Substitutions in a minibinder against a MarR family protein

The target is a MarR family protein from Methanobrevibacter: MIEIKLKRKTNGEKIIKELEAIYGTKQRLERIVERNPKDAKAYYDLDDWNYYKDHLDEEVTEEDVLIRDKFLFDKGEIDILNSIKENNPKNLTELAKLVDKNISNILSTIDKLEKEGLIKIEEGNKNSKIPILTYDAIEIAI

The starting minibinder is: ELELKLRLAKSALPEFREEAKERGLPGAEEIVEEFQRKLEEAVKTADSEEEAANELRGIFREFSRYVQAILRRQ

Structure prediction before any mutation:
């Protein structure tokens, strides 16, 4: 099975925001750790919080793994990813126009990319759906 | 402190191993061995407790993201 490495840069401020989204407050996470002293995830999330609250600007490179049956992206996937990166479309209708297709023709590819974690769909104004790249780089190791 | 951090990080490895076995995911044992080696080496080779703690934090983040990627594959 071929491993595809997905890389993005983050920093301490973003790490804190992610923790706030999960736990709400640091005090709530502290109580979880106190009540569950063998919970490694909670313990290390608190350790992250305690460290990065004082290192907000520290850059961190995160590396995730995508496992595929095939190591190649098809042209439709590549065109969509490149267009999102280069043009920052404001909705899926714009994205469809940028890749010269009807929106109905790209929906299955969009769904696949979102399920794989390569893009995320955020809601914008007037219920628009904004496609955003999750990662900064994709590397294939053989 | 440092010993507790190391013990907690290592305790997550058997849980991953068992879940991966139940899901039929190949290579889980090799991953467990790699992360266990990384965790122990970080403590042994660090010049200070602060350096060891920082390395353990990074290794555990890497492990956690690997687990999340695998679990996303229904």
């Amino acid at each position: 099975m071929i491993e595809i490495k997905l890389k993005r840069k983050t920093n301490g401020e973003k790490i804190i925001k992610e923790l706030e989204a999960i736990y709400g407050t640091k005090q709530r996470l502290e109580r979880i750790v106190e009540r569950n002293p063998k919970d490694a995830k909670a313990y290390y999330d608190l350790d992250d919080w305690n460290y990065y609250k004082d290192h907000l600007d520290e850059e961190v490179t995160e590396e995730d793994v995508l496992i595929r049956d095939k190591f190649l992206f098809d042209k439709g996937e590549i065109d969509i990813l490149n267009s999102i990166k280069e043009n920052n479309p404001k909705n899926l209708t714009e994205l469809a126009k940028l890749v010269d297709k009807n929106i109905s023709n790209i929906l299955s590819t969009i769904d696949k990319l979102e399920k794989e974690g390569l893009i995320k769909i955020e809601e914008g104004n007037k219920n628009s759906k904004i496609p955003i790249l999750t990662y900064d780089a994709i590397e294939i190791a053989i | 402190e440092l010993e507790l951090k190391l013990r907690l990080a290592k305790s997550a490895l058997p849980e991953f191993r068992e879940e991966a076995k139940e899901r039929g995911l190949p290579g889980a044992e090799e991953i467990v061995e790699e992360f266990q080696r990384k965790l122990e080496e970080a403590v042994k080779t660090a010049d200070s407790e602060e350096e060891a703690a920082n390395e353990l934090r990074g290794i555990f983040r890497e492990f956690s993201r690997y687990v999340q990627a695998i679990l996303r594959r229904q």

Every structure and binding effect here is a computed best guess, and none has been measured.

1. Engineered into the starting design, p.Tyr66Val is predicted to loosen binding. The tyrosine hydrogen-bonds to target Glu3 and rests on target Val65, so it may be an anchor in this sequence. With valine, the binder cannot be placed reliably, and the starting sequence remains the working design.

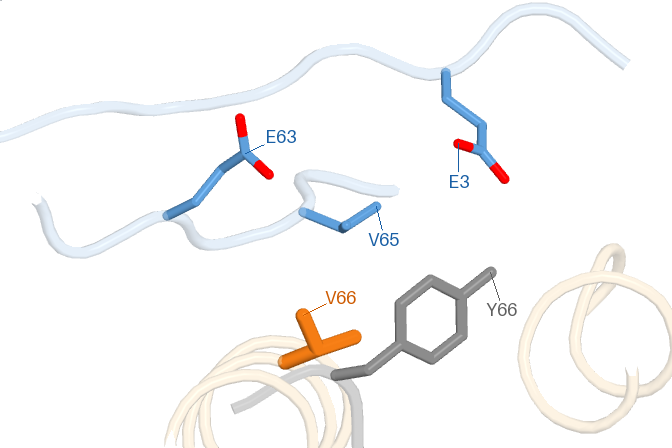
Position 66 in p.Tyr66Val, with the old side chain gray, the new one orange, and target Glu3, Glu63 and Val65 blue. In every panel, a dashed line is a polar contact in that particular model; the discussion ignores those that don't recur across predictions.

2. What p.Glu62Asn does to predicted binding is strengthen it. The glutamate has no stable partner, whereas asparagine settles against target Glu63, plausibly because a neutral amide can approach an acid without repulsion. Binder Tyr66 loses its hydrogen bond, but binder Ile31 now meets target Ile67. This candidate becomes the working design.

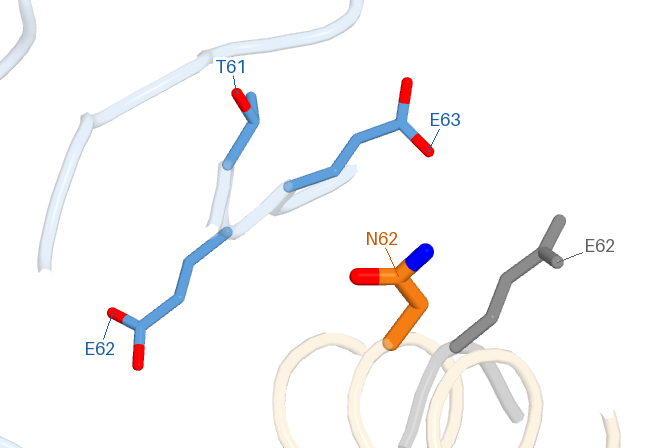
The p.Glu62Asn site beside target Thr61, Glu62 and Glu63.

3. Here's the takeaway for p.Pro26Ile, p.Leu56Ala, p.Phe60Ile and p.Arg65Lys: modelled binding deteriorates sharply. In the working design, Phe60 covers target Ala40, Lys41 and Tyr44, and Arg65 pairs with target Glu62. The candidate has no dependable placement, so its contacts cannot identify a culprit. All four are dropped.

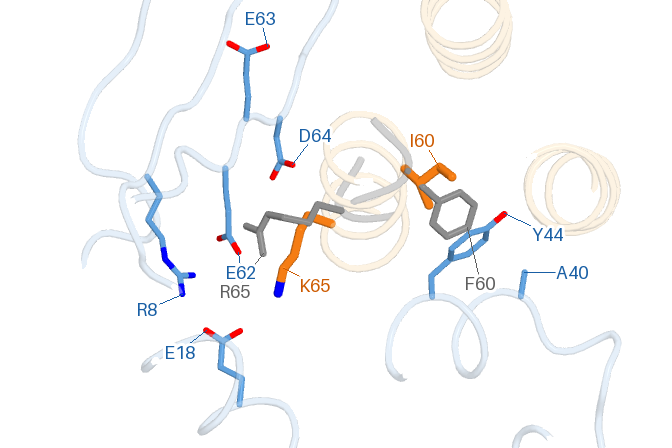
Substitutions p.Arg65Lys and p.Phe60Ile, with target Ala40, Tyr44, Glu62 and Asp64.

4. Following p.Glu34Arg and p.Asn54His, the target is expected to be bound better than by the working design. On binder helix 2, an idle glutamate becomes an arginine that forms salt bridges with target Glu3 and Glu63, despite target Lys5 nearby. On helix 3, His54 leans on target Tyr51, which asparagine only grazes, and hydrogen-bonds to target Glu58. Either could explain the gain, and both are kept.

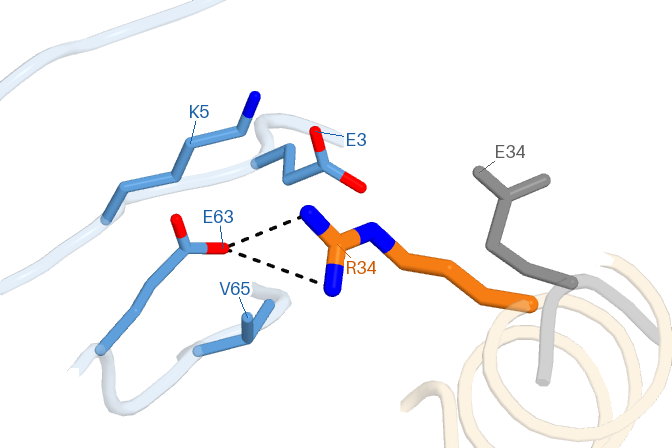
The p.Glu34Arg site among target Glu3, Lys5, Glu63 and Val65.

5. Carrying p.Leu4Ile, p.Arg65Ile, p.Tyr66Val and p.Ile70Phe, the binder improves in predicted binding. Its Ile4 gains contact with target Tyr43. Its Ile65 gives up salt bridges to target Glu62 and Asp64 but lies against both, and removes a positive charge near target Arg8. Binder Val66 touches target Asp64 as well as Val65, while Phe70 finds no lasting partner. All four are kept, including the valine that fares poorly alone, which suggests that context matters.

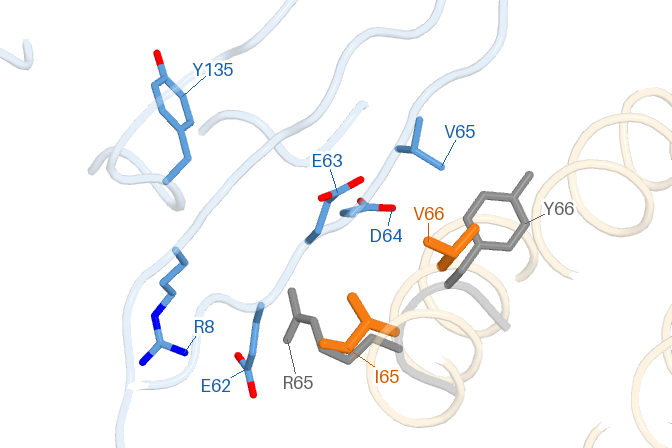
Substitutions p.Arg65Ile and p.Tyr66Val, with target Arg8, Glu62, Asp64 and Val65.

6. Built into the working design, p.Phe60Trp and p.Arg61Asn greatly loosen modelled binding. Tryptophan keeps the phenylalanine's partners. Binder Arg61, however, bridges target Glu18, Asp48 and Glu62, while asparagine merely brushes Asp48. Leaving that acidic cluster without the arginine is the likelier cost, and the pair is discarded.

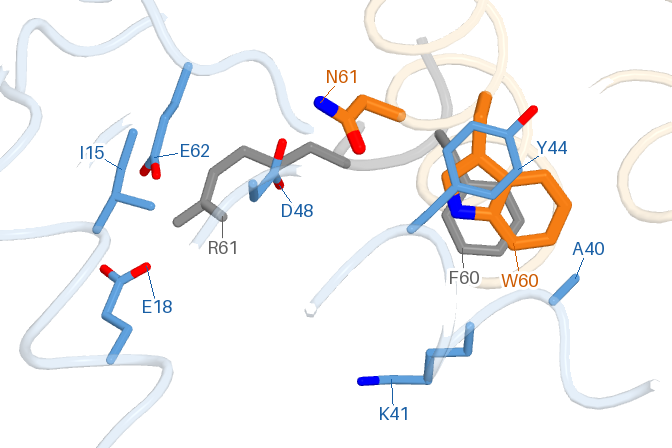
Substitutions p.Phe60Trp and p.Arg61Asn, with target Glu18, Tyr44, Asp48 and Glu62.

7. What p.Glu30Asp, p.Arg34Ala, p.His54Asn and p.Phe60Trp do to predicted binding is weaken it severely. The shorter side chains at binder positions 30, 34 and 54 surrender, respectively, most contact with target Ile67, the bridges to target Glu3 and Glu63, and the hold on target Tyr51 and Glu58. Tryptophan also misses target Lys41. The losses may add up, and nothing is kept.

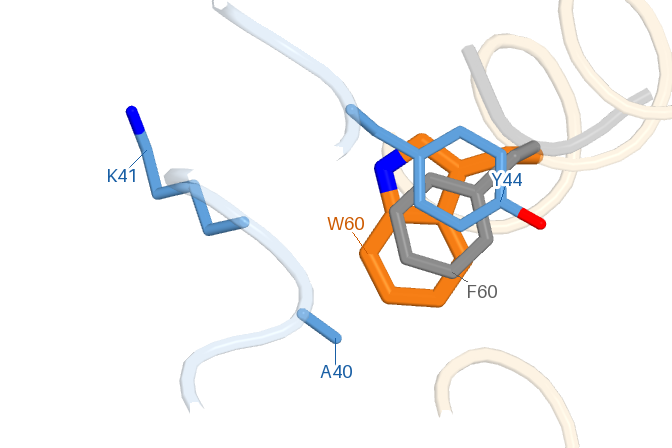
The p.Phe60Trp site against target Ala40, Lys41 and Tyr44.

8. The takeaway for p.Ala20Thr, p.Val66Phe, p.Gln68Glu and p.Gln74Asn is that computed binding deteriorates. Binder Phe66 only skims target Asp64 and Val65, where valine sits snugly, so extra bulk seems to buy nothing. Binder position 68 loses a faint touch on target Lys41, and positions 20 and 74 stay unengaged. The working design stands.

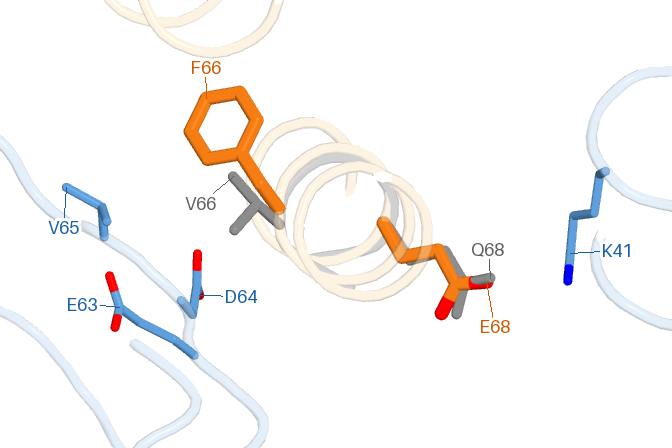
Substitutions p.Val66Phe and p.Gln68Glu, with target Lys41, Asp64 and Val65.

9. Following p.Arg34His and p.Phe60Met, the target is expected to be bound about as well as before. Histidine replaces the arginine's salt bridges with a hydrogen bond to target Glu3, and methionine retains only target Tyr44. A new bridge from binder Arg37 to target Glu3 may compensate. Neither substitution is adopted.

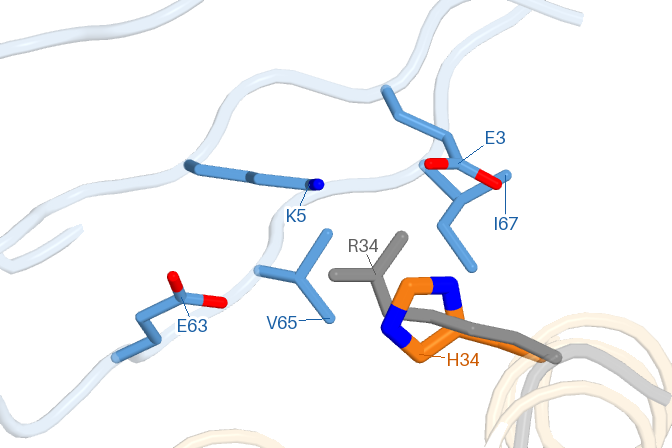
The p.Arg34His site near target Glu3, Lys5 and Glu63.

10. With p.Glu1Asp, p.Leu6Trp, p.Arg57Asn and p.Arg61Tyr, the binder is impaired in predicted binding. Its Asn57 hydrogen-bonds to target Asp47 and Asp48, and its Tyr61 to target Glu62, but both arginines' salt bridges are gone. Neutral donors probably suit this acidic surface less well. Binder positions 1 and 6 remain marginal, and the candidate is set aside.

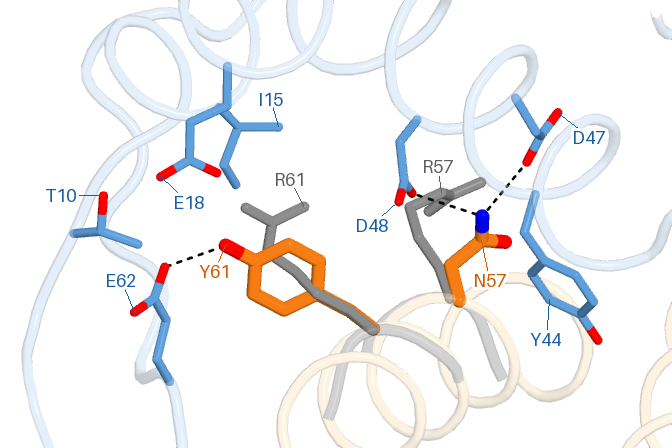
Substitutions p.Arg61Tyr and p.Arg57Asn, with target Glu18, Asp47, Asp48 and Glu62.

11. Engineered into the working design, p.Asn62Gly is predicted to loosen binding greatly. Binder Asn62 nestles against target Glu63 and hydrogen-bonds to its backbone. Glycine does neither, and binder Arg34 also loses its bridge to that glutamate. The amide appears to be a real anchor, though glycine may also destabilize the helix. Asparagine stays.

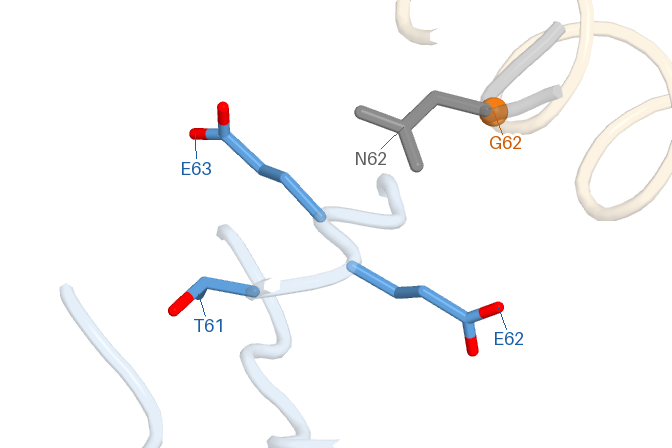
The p.Asn62Gly site beside target Thr61, Glu62 and Glu63.

12. What p.Leu6Met, p.Arg34Ser, p.Ile65Val and p.Arg73Lys do to modelled binding is weaken it substantially. Binder Arg73 bridges target Asp64 and Glu116, bonds to the latter's backbone and lies on target Leu66. Lysine retains only an unfavorable closeness to target Arg68, hinting that charge alone is insufficient. The smaller residues at binder positions 34 and 65 hardly reach the target either. None is kept.

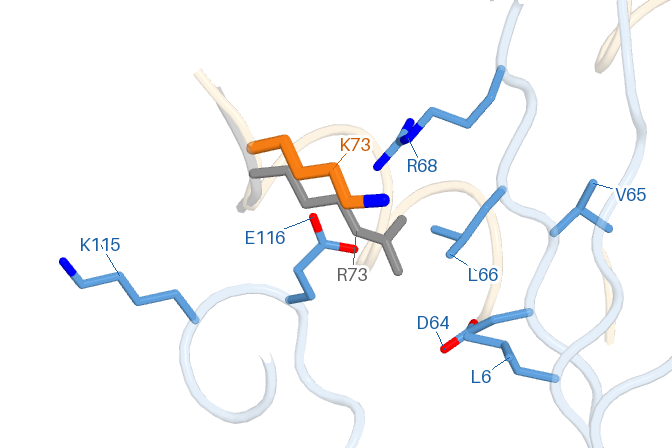
The p.Arg73Lys site among target Asp64, Leu66, Arg68 and Glu116.

13. Here's the takeaway for p.Lys5Ile, p.Leu8Tyr, p.Arg57Ile and p.Arg73Phe: predicted binding falls steeply. No trustworthy arrangement emerges, so only the old contacts offer clues. Binder Lys5 and Arg57 both pair with target Asp47, and binder Leu8 fits against target Lys38, Ala40 and Tyr43. Stripping positive charges that face acids is a plausible cause. The candidate is dropped.

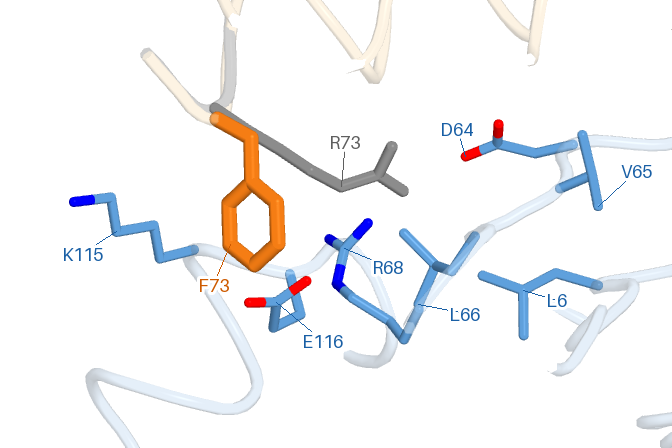
Substitution p.Arg73Phe laid onto the earlier design's pose, near target Asp64, Leu66 and Glu116.

14. Following p.Ile4Tyr, p.Glu30Phe, p.Arg57Phe and p.Arg73Tyr, the target is expected to be bound far worse, and placement is again uncertain. Aromatic rings cannot replace the salt bridges of binder Arg57 and Arg73, and at positions 4 and 30 they might crowd target Tyr43 and Ile67. The working design is retained.

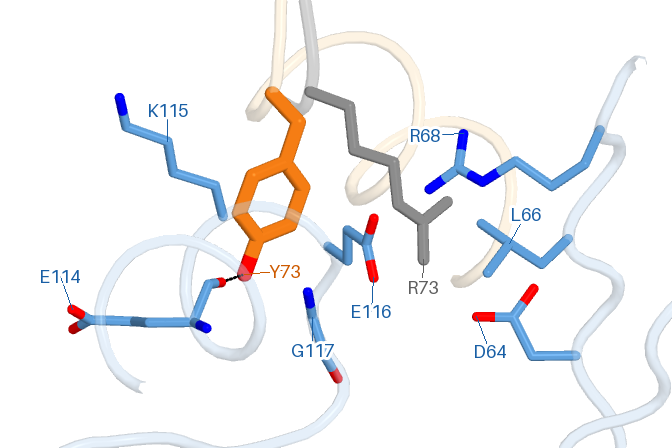
The p.Arg73Tyr site with target Asp64, Leu66, Arg68 and Glu116.

15. Carrying p.Ala9Glu, p.Glu30Ser, p.Ile31Leu and p.Phe60Met, the binder is heavily impaired in computed binding. Its Glu9 adds a hydrogen bond to target Tyr44, its Leu31 takes over target Ile67 from position 30, and its Met60 keeps only target Tyr44. Since that methionine is tolerated in candidate 9, the contacts do not readily explain so large a drop. All four are discarded.

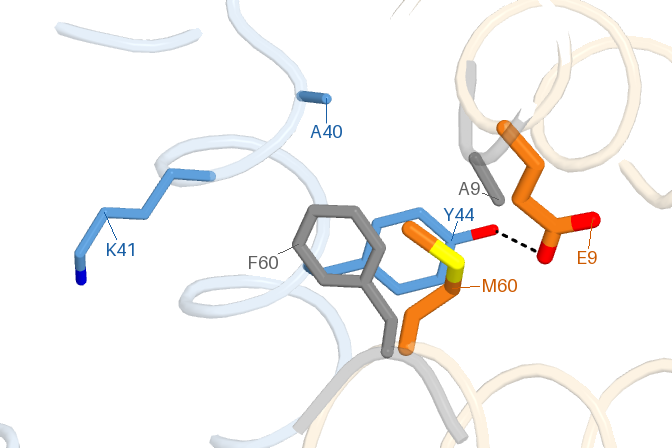
Substitutions p.Phe60Met and p.Ala9Glu, with target Ala40, Lys41 and Tyr44.

16. Introduced into the working design, p.Lys5Arg and p.Phe60Leu loosen predicted binding drastically. Arginine preserves the bridge to target Asp47 but loses the lysine's close fit on target Tyr43 and Tyr44, along with a backbone hydrogen bond. Leucine lets go of target Ala40 and Lys41. Poorer coverage of this target helix may be responsible, and neither is kept.

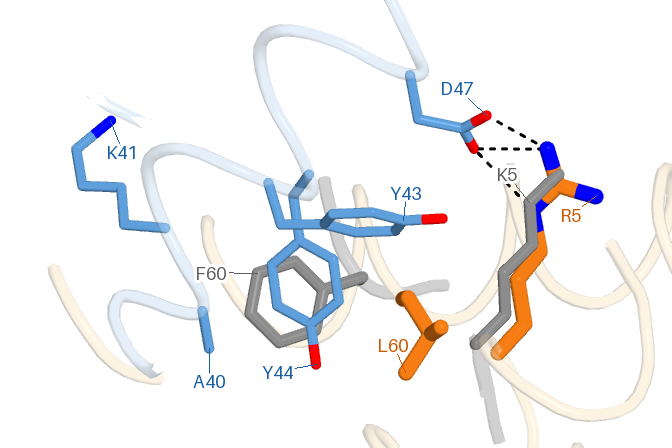
Substitutions p.Lys5Arg and p.Phe60Leu, with target Ala40, Tyr43, Tyr44 and Asp47.

17. What p.Leu6Phe and p.Phe60Trp do to modelled binding is leave it roughly as is. Binder position 6 still only grazes target Tyr44, while tryptophan holds target Ala40 and Tyr44 but not Lys41. This tolerance suggests that the other substitutions drive the losses in candidates 6 and 7. The working design is unchanged.

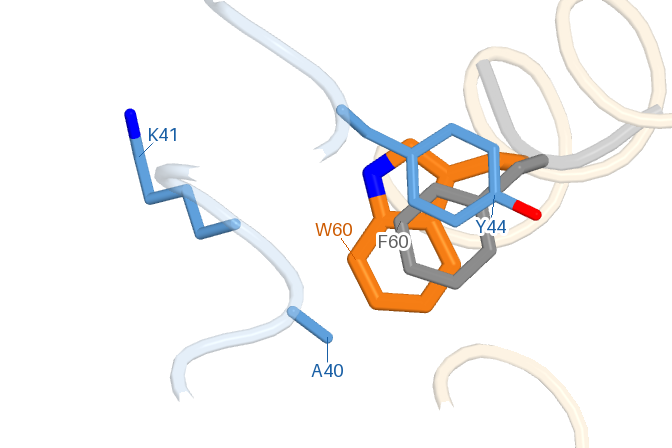
The p.Phe60Trp site facing target Ala40, Lys41 and Tyr44.

18. The takeaway for p.Glu18Ala and p.Ala69Ser is that predicted binding holds about steady. Binder position 18 has no stable partner either way. Serine turns a faint touch on target Asp64 into a hydrogen bond, perhaps offset by binder Arg73 losing its bridge to target Glu116. Neither is carried forward.

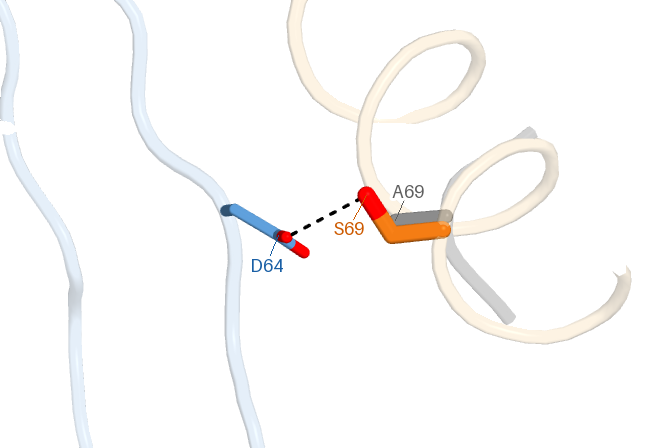
The p.Ala69Ser site next to target Asp64.

19. Following p.Pro26Gly, the target is expected to be bound about as well as by the working design. Neither residue engages the target from this binder loop, and a new contact between binder Ser64 and target Lys41 brings no evident benefit. Proline stays.

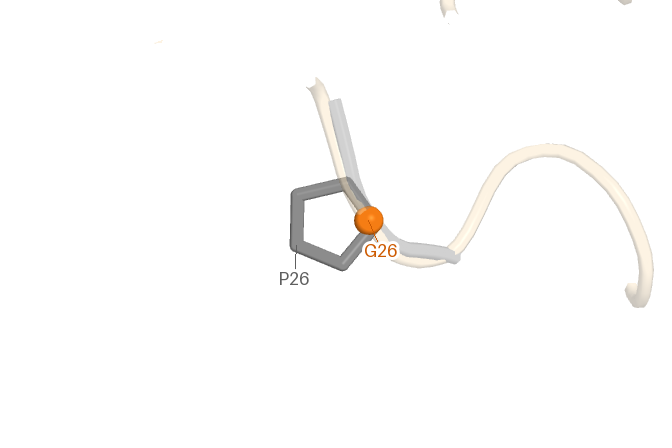
The p.Pro26Gly site, with no target residue close enough to draw.

The best design overall is candidate 5, predicted to bind far better than the start, with a confidently modelled interface. It carries p.Leu4Ile, p.Glu34Arg, p.Asn54His, p.Glu62Asn, p.Arg65Ile, p.Tyr66Val and p.Ile70Phe.

Its sequence is: ELEIKLRLAKSALPEFREEAKERGLPGAEEIVERFQRKLEEAVKTADSEEEAAHELRGIFRNFSIVVQAFLRRQ

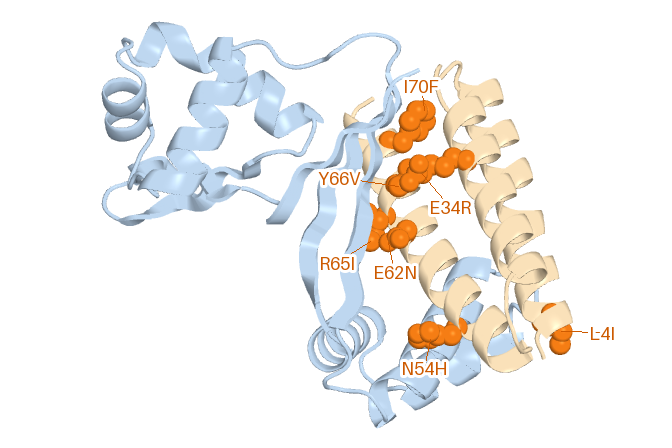
The final complex, with the target pale blue, the binder pale orange, and side chains that differ from the start as orange spheres.

So what does this target want? The predictions favor a binder whose helix 3 meets the target's acids with arginines: position 57 at target Asp47, 61 at target Glu18, Asp48 and Glu62, and 73 at target Asp64 and Glu116. Binder Asn62, holding the backbone of target Glu63, has the clearest support because it is tested alone. The other preferences are inferred from grouped changes. They include binder Arg34 facing target Glu3 and Glu63, binder His54 at target Tyr51, and branched hydrophobic residues at binder positions 65 and 66 along the target's strand. Around target Tyr43 and Tyr44, the models favor binder Ile4, Lys5, Leu8 and Ala9, plus a large hydrophobic residue such as phenylalanine at 60.

On the binder, the predictions argue against glycine or glutamate at 62, very short side chains at 34, and neutral replacements for the arginines at 57, 61 and 73. Even exchanging lysine and arginine at 5 or 73 deserves caution, since the charge survives but much of the modelled fit does not.